The target is UPF0102 protein GCM10007876_37230 from Litoribrevibacter.

Target sequence: MKQHPRTLKSTKAIGDQFEAYAKNFLIKQGIKLLSSNFYAKSGEIDLIGKDGDILIFFEVRARSNIKHGRPEETVTPKKQMRIRRTASKFLQTNSKYQNTLCRFDVISIIYTDKDQTINWIKNAF

Starting nanobody, numbered sequentially: EVQLVESGGGLVQAGGSLRLSCVASGITVSTSQLAWYRQPPGNERDWVATINRSRTLYADSVKGRFTVSRDNAKNTLYLQMNSLEPEDTATYYCWDFFRIIWGQGTLVTVSS

Structure prediction before any mutation:
């Protein structure tokens, strides 16, 4: 079967779909979204929002539920460093947040053909 | 040149206390956003607490037991750890958000 039927499209479409899902979830949780897909030379941040006076940088991860004991809501050290550097750049270009407490969260989405489970991991790294 | 140097780690029995220090150079502790993280043996680095000029936030696992403070004259960040538990065993790191720099870490071992 191994048609790669639009592997490029399907990967991108899945990513965009789950970013939109994460965004809607966070809005329902009371997060004020400030930016989506913030890019800098150092990397990208999927979502940026505020919970009261706390500025949150979100990494959205989605994967199919294929395995038991599935871990990895864990962002690799290399990716963490890119996110941290990009967050610092965001603050340099948005000076009004320079005294705002910051944190890094992960939105982990595990999906099947029928179901999606979202897990909000606060202070993930 | 920016440096963060942690110290004060050691072996302590459960229920005990330790105070960790993070001496900074090249940055000003009073105006920085600084954090304590810890890395338990064989595990990922976990967030412990963050402080900026107006607020401090703590991980749920350490609230009420750990306190972050600063000595601006010594340009030093502290982590006072009370009621230590074996689960607090880790290498503790100081982190500067804006300069993207870690210290070398200081090991805390809590025996039961």
């Amino acid at each position: 079967m191994k048609q790669h039927p639009r592997t490029l499209k399907s990967t991108k479409a899945i990513g965009d779909q789950f970013e939109a899902y994460a965004k809607n979830f966070l809005i329902k949780q009371g997060i004020k979204l400030l930016s989506s897909n913030f890019y800098a030379k150092s990397g990208e941040i999927d979502l940026i929002g505020k919970d009261g006076d706390i500025l949150i940088f979100f990494e959205v991860r989605a994967r199919s539920n294929i395995k038991h004991g599935r871990p990895e809501e864990t962002v690799t050290p290399k990716k963490q460093m890119r996110i941290r550097r990009t967050a610092s750049k965001f603050l340099q270009t948005n000076s009004k947040y320079q005294n705002t407490l910051c944190r890094f969260d992960v939105i982990s989405i595990i999906y099947t053909d029928k179901d999606q489970t979202i897990n909000w991991i606060k202070n993930a790294f | 040149e920016v440096q963060l140097v942690e110290s004060g780690g050691g072996l302590v029995q459960a229920g005990g206390s330790l105070r960790l220090s993070c001496v900074a150079s090249g940055i000003t502790v009073s105006t920085s956003q600084l954090a304590w993280y810890r890395q338990p043996p064989g595990n990922e680095r976990d967030w412990v607490a963050t402080i900026n000029r107006s607020r401090t936030l703590y991980a749920d696992s350490v609230k009420g037991r750990f306190t972050v403070s600063r000595d601006n004259a010594k340009n030093t960040l502290y982590l006072q750890m009370n009621s230590l538990e074996p689960e607090d065993t880790a290498t503790y790191y100081c982190w500067d958000f804006f300069r993207i720099i870690w210290g070398q870490g200081t090991l805390v071992t809590v025996s039961s």

All structures and outcomes here are predictions from modelled interfaces, not measurements.

## Design 1: N52L/W95Q/I100E

In the starting binder, our first baseline, Asn52 hydrogen-bonds to the backbone of target Asn99. Binder Trp95 rests against target Arg84, and binder Ile100 against target Met81, Arg84 and Arg85. What happens when all three change?

Result: The predicted effect is negative. No reliable pose emerges, and no single substitution can be blamed.

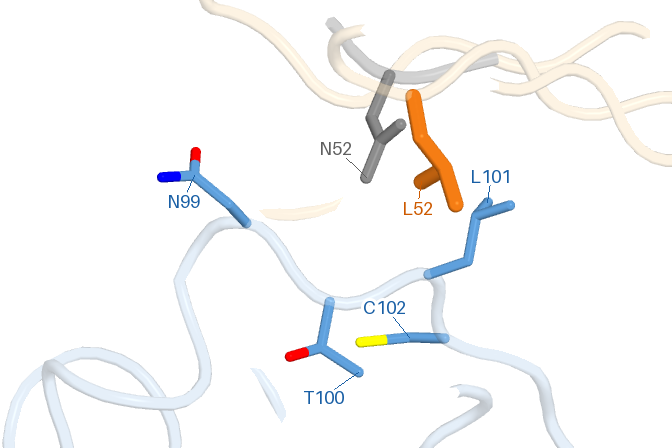
N52L near target Asn99, Thr100 and Leu101, with the old side chain gray, the new one orange and target residues blue. These views use one predicted model apiece and draw its polar contacts as dashes; only those that persist from model to model count as bonds in the text.

## Design 2: R55Y/F98Y

Binder Arg55 lies against target Ile54, and binder Phe98 against target Leu91. How do two tyrosines fare?

Result: This pair is disfavored by the calculation. The binder has no dependable placement, so contacts cannot explain why.

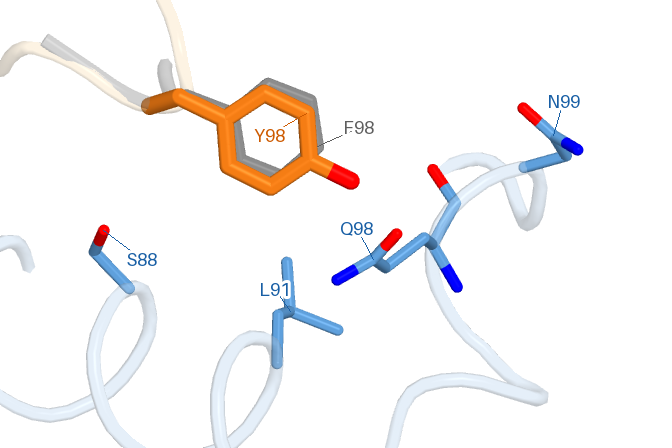
F98Y near target Ser88, Leu91 and Gln98.

## Design 3: I100G

Binder Ile100, in CDR3, touches helical target residues Met81, Arg84 and Arg85. What does removing its side chain do?

Result: The binder is predicted to bind far better, and I100G enters the baseline. Gly100's backbone hydrogen-bonds to target Ser88. Binder Gln33 gains a hydrogen bond to target Thr100's backbone, and binder Tyr37 reaches target Arg84, although a few other contacts lapse. Shedding a branched side chain may let CDR3 settle more comfortably against the helix.

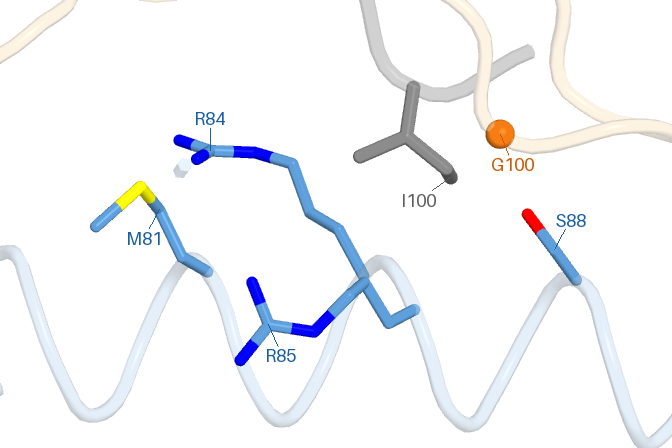
I100G near target Met81, Arg84, Arg85 and Ser88.

## Design 4: N52Y

In CDR2, binder Asn52 bonds to target Asn99's backbone and touches target Leu101. What if an aromatic ring takes its place?

Result: The modelled interaction gets much weaker. Tyr52 lies along target Asn99, Thr100 and Leu101, but the hydrogen bond is gone. Extra surface apparently cannot replace a well-placed amide.

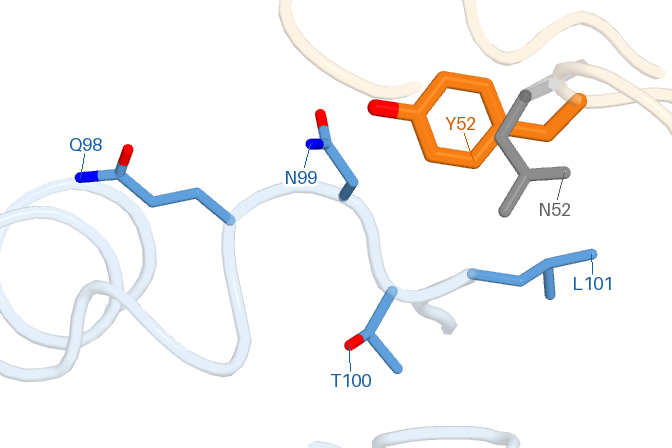
N52Y near target Asn99, Thr100 and Leu101.

## Design 5: L57K

Binder Leu57, also in CDR2, meets target Leu101. How does lysine do here?

Result: By the model, this design is far less likely to bind, and its pose is uncertain. A charged group probably suits this hydrophobic contact poorly.

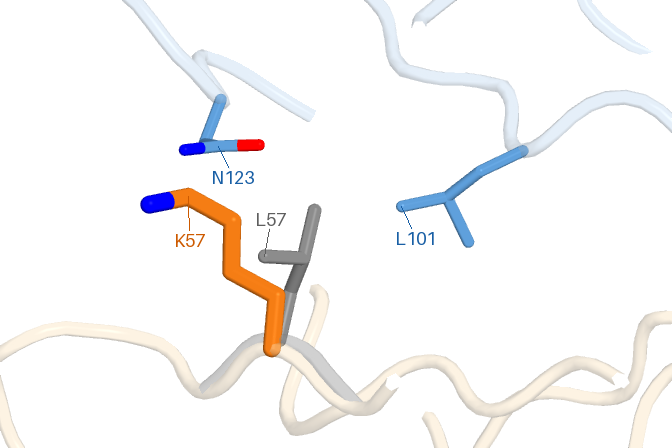
L57K near target Leu101 and Asn123.

## Design 6: L57N

Asparagine is about leucine's size, but polar. What happens when it replaces binder Leu57 against target Leu101?

Result: The predicted effect is strongly negative. Asn57 touches target Ile54 instead, the binder shifts, and its Gln33 loses the bond to target Thr100. With lysine also disfavored, hydrophobic character seems to matter here.

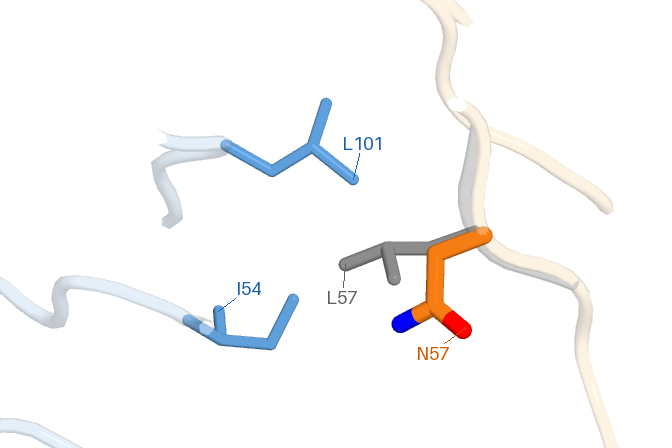
L57N near target Ile54 and Leu101.

## Design 7: N52D

Binder Asn52 offers its amide to target Asn99's backbone. What follows from a similarly shaped acid?

Result: The calculation heavily disfavors it and finds no convincing pose. Aspartate adds a charge and lacks the amide's hydrogen-bond donor, either of which could spoil the pairing.

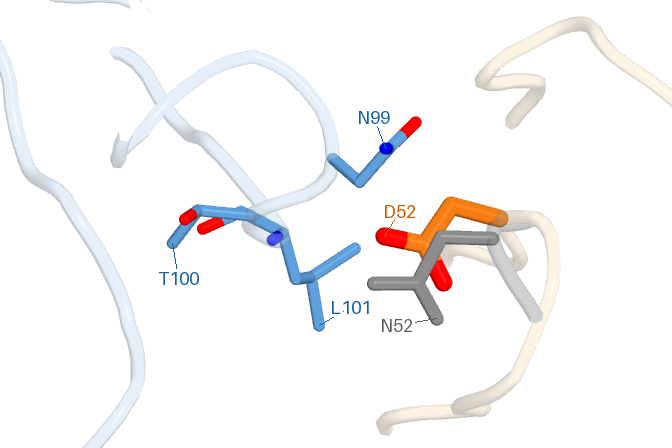
N52D near target Asn99, Thr100 and Leu101.

## Design 8: R55Y/F98S

Binder Arg55 touches target Ile54. Binder Phe98 now covers target Leu91, Gln92 and Gln98, and its backbone bonds to Gln92. How do tyrosine and serine compare?

Result: The design is predicted to bind much worse. Tyr55 contacts target Leu101 instead, while Ser98 keeps only the backbone bond. Serine may be too short to reach its neighbors, but either substitution could be responsible.

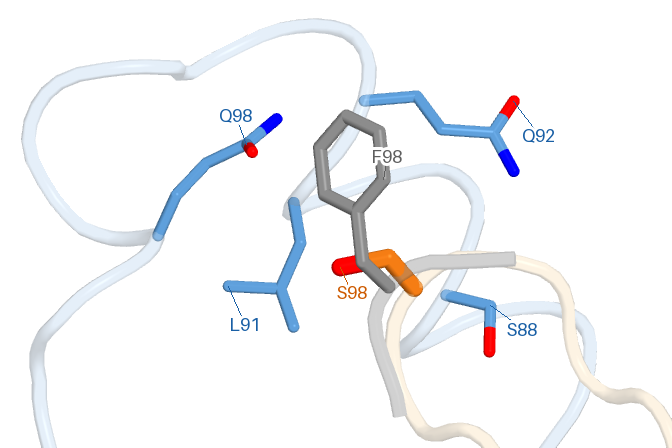
F98S near target Leu91, Gln92 and Gln98.

## Design 9: Q33F

Binder Gln33, in CDR1, hydrogen-bonds to the backbones of target Thr100 and Cys102 and nestles against Leu101 and Cys102. What does phenylalanine do there?

Result: Binding becomes far less likely in the model, with no trustworthy pose. A phenyl ring cannot make those hydrogen bonds, which probably accounts for the loss.

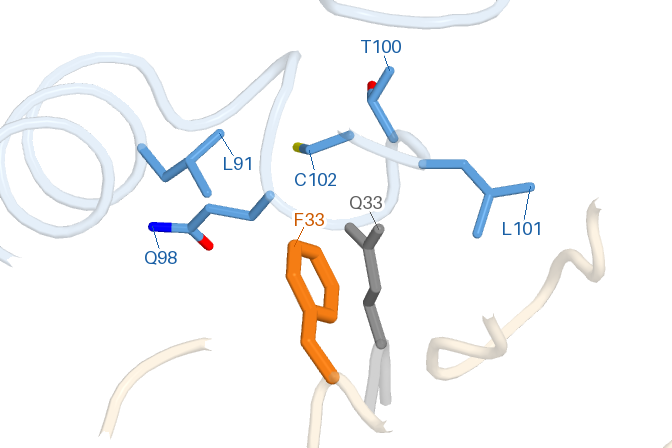
Q33F near target Thr100, Leu101 and Cys102.

## Design 10: W95L/G100Y

Binder Trp95 touches target Arg84 and Phe104, while binder Gly100 bonds to target Ser88. What if one shrinks and the other grows?

Result: The modelled interaction weakens. Leu95 only grazes target Arg84. Tyr100 reaches target Pro77, Gln80, Met81 and Arg84, hydrogen-bonding to Gln80, but its Ser88 bond disappears and the pose moves. The new contacts seemingly do not repay the disruption, whichever substitution causes it.

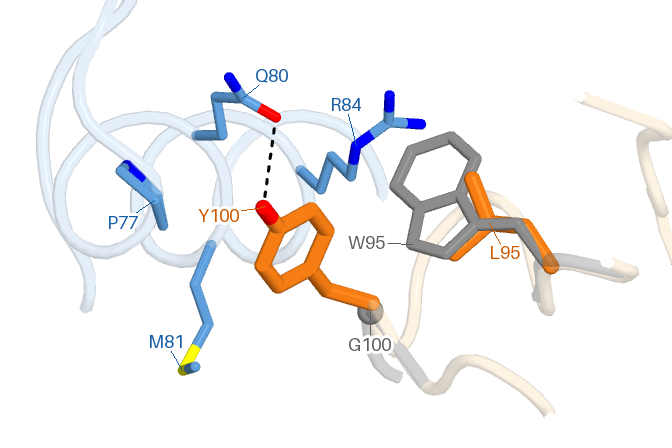
G100Y and W95L near target Pro77, Gln80, Met81 and Arg84.

## Design 11: Q33R

Binder Gln33 bonds to the target backbone at Thr100 and Cys102. How does arginine, another hydrogen-bond donor, fare?

Result: The predicted effect is sharply negative, and the pose is unresolved. Arginine is longer, charged and unable to accept hydrogen bonds. Since phenylalanine is also disfavored, the site likely needs glutamine's particular reach and amide.

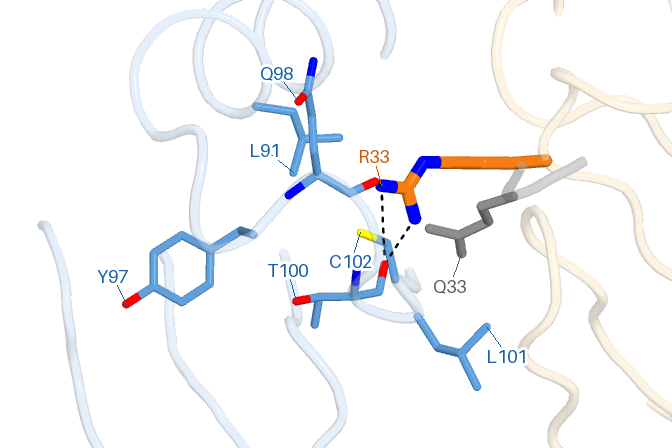
Q33R near target Thr100, Leu101 and Cys102.

## Design 12: R55I/F98S/G100T

Binder Arg55 touches target Ile54, binder Phe98 meets target Leu91, Gln92 and Gln98, and binder Gly100 bonds to target Ser88. What is the combined effect of replacing them?

Result: The calculation strongly disfavors the trio, and no pose is credible. Threonine restores isoleucine-like branching at position 100, a possible but unisolated cause.

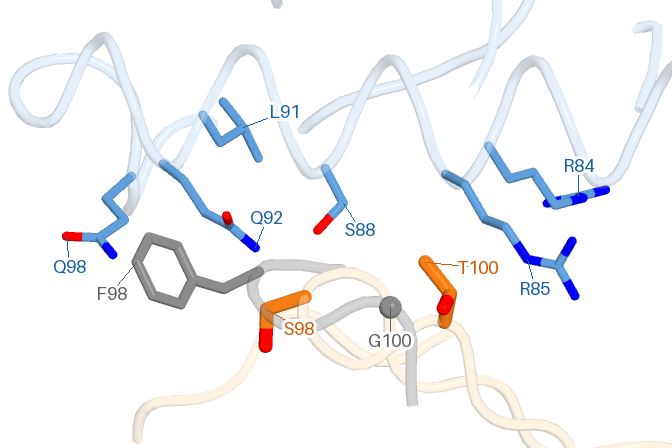
F98S and G100T near target Arg85, Ser88, Leu91 and Gln92.

## Design 13: N52Y/F97S

Binder Asn52 bonds to target Asn99. Binder Phe97 sits against target Cys102 and Phe104, its backbone bonded to target Ser88. How does this pair of substitutions behave?

Result: Predicted binding is much worse. The binder shifts, Tyr52 bonds to target Gln98's backbone, and Ser97 merely brushes target Arg84 and Phe104. Serine probably leaves a hydrophobic patch unfilled, but N52Y is already very costly alone.

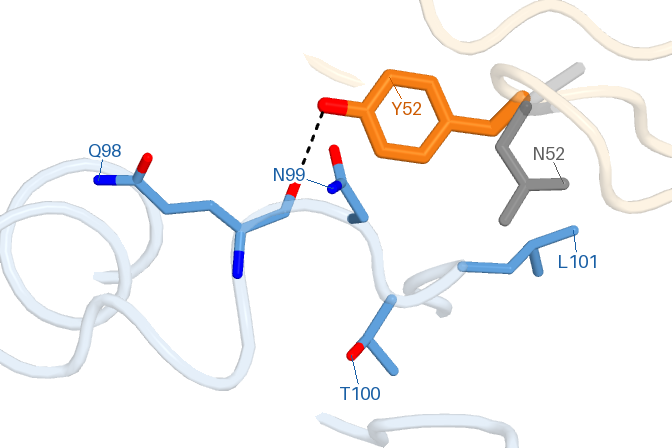
N52Y near target Gln98, Asn99 and Leu101.

## Design 14: R53K/G100D

Binder Arg53 has no lasting target contact, and binder Gly100 bonds to target Ser88. What do lysine and aspartate bring?

Result: The modelled interaction gets stronger, and both substitutions join the baseline. Asp100 forms a salt bridge with target Arg85, while Lys53 stays out of steady contact. The charge pair is the likelier contributor, though it is not tested alone. Glutamate at this position was part of the disfavored Design 1, but alongside two other changes.

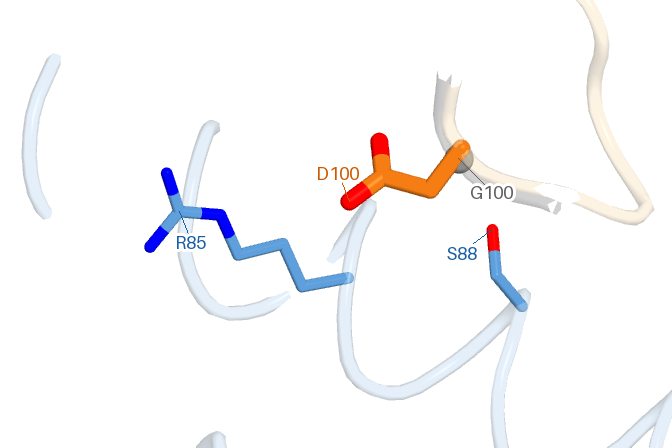
G100D near target Arg85 and Ser88.

## Design 15: R55G/L57E

Binder Arg55 now forms a salt bridge with target Asp53 and touches target Ile54. Binder Leu57 still meets target Leu101. What do glycine and glutamate change?

Result: The model makes this binder much less likely to bind. Both new residues hardly reach the target, and binder Gln33 loses contact with target Leu101. Giving up a salt bridge and a hydrophobic contact together plausibly loosens CDR2.

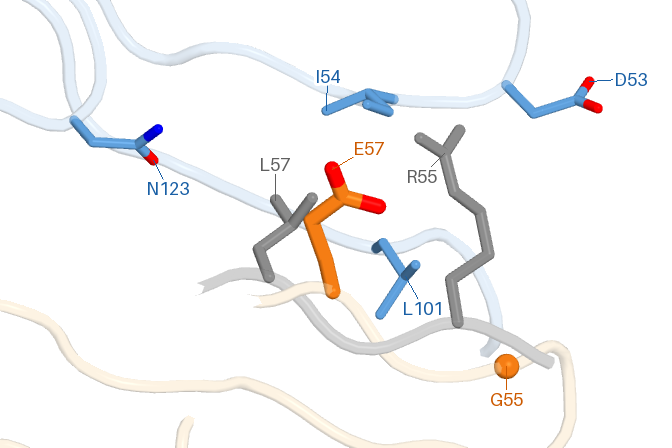
R55G and L57E near target Asp53, Ile54 and Leu101.

## Design 16: F97M/F98R/R99N

Binder Phe97 contacts target Phe57, Ala87, Leu91, Cys102 and Phe104. Binder Phe98 covers target Leu91, Gln92 and Gln98, and binder Arg99 just skims target Gln92. How does this rewritten CDR3 fare?

Result: The predicted effect is positive, and all three substitutions are carried forward. Met97 keeps those contacts except Ala87, along with the backbone bond to target Ser88. Arg98 retains the backbone bond to target Gln92 and trades the ring's packing for a hydrogen bond to target Gln98. Asn99 remains peripheral. Flexible hydrophobic filling beside a long polar side chain may suit this surface, though the contributions cannot be separated.

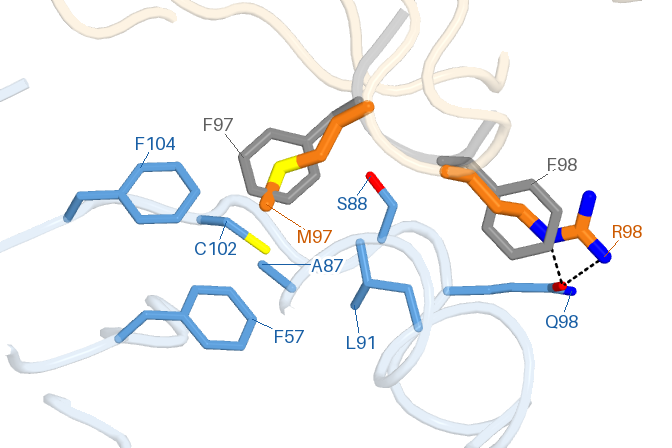
F97M and F98R near target Phe57, Leu91, Gln98, Cys102 and Phe104.

## What the predictions favor

Design 16 is the best overall. It carries R53K/F97M/F98R/R99N/I100D relative to the start and is predicted to bind far better, with a confidently modelled interface.

Final sequence: EVQLVESGGGLVQAGGSLRLSCVASGITVSTSQLAWYRQPPGNERDWVATINKSRTLYADSVKGRFTVSRDNAKNTLYLQMNSLEPEDTATYYCWDMRNDIWGQGTLVTVSS

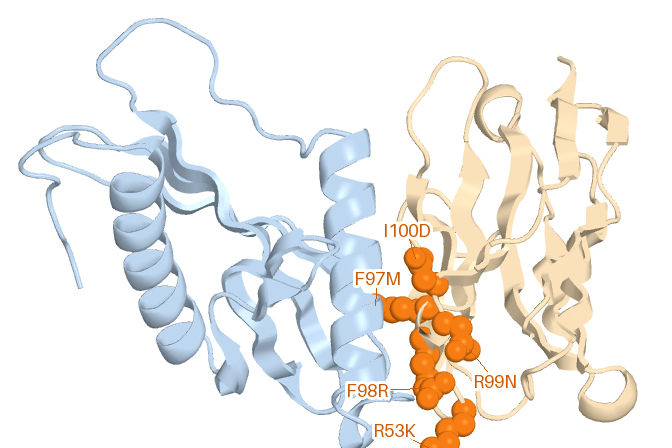
The final complex, with the target pale blue, the binder pale orange and side chains differing from the start as orange spheres.

Along the target stretch from Asn99 to Cys102, the predictions favor neutral amides that bond to backbone: binder Gln33 and Asn52. They also favor keeping binder Leu57 against target Leu101 and binder Arg55 beside target Asp53 and Ile54. Binder Tyr37, Glu44 and Trp47 touch target Phe125, Pro77 and Asn123, respectively, but are never varied.

In CDR3, the favored designs keep Trp95 against target Arg84 and Phe104, and put methionine or phenylalanine at 97 in the hydrophobic patch around target Cys102 and Phe104. Position 98 accepts arginine or phenylalanine, both of which reach target Gln98. Position 100 does best with glycine or with aspartate, which still touches target Arg85 in the final model, although the salt bridge is no longer seen.

The predictions argue against aromatic or charged replacements at binder positions 33 and 52, and against polar residues at 57. More tentatively, they discourage serine at 97 or 98 and bulky or branched side chains at 100.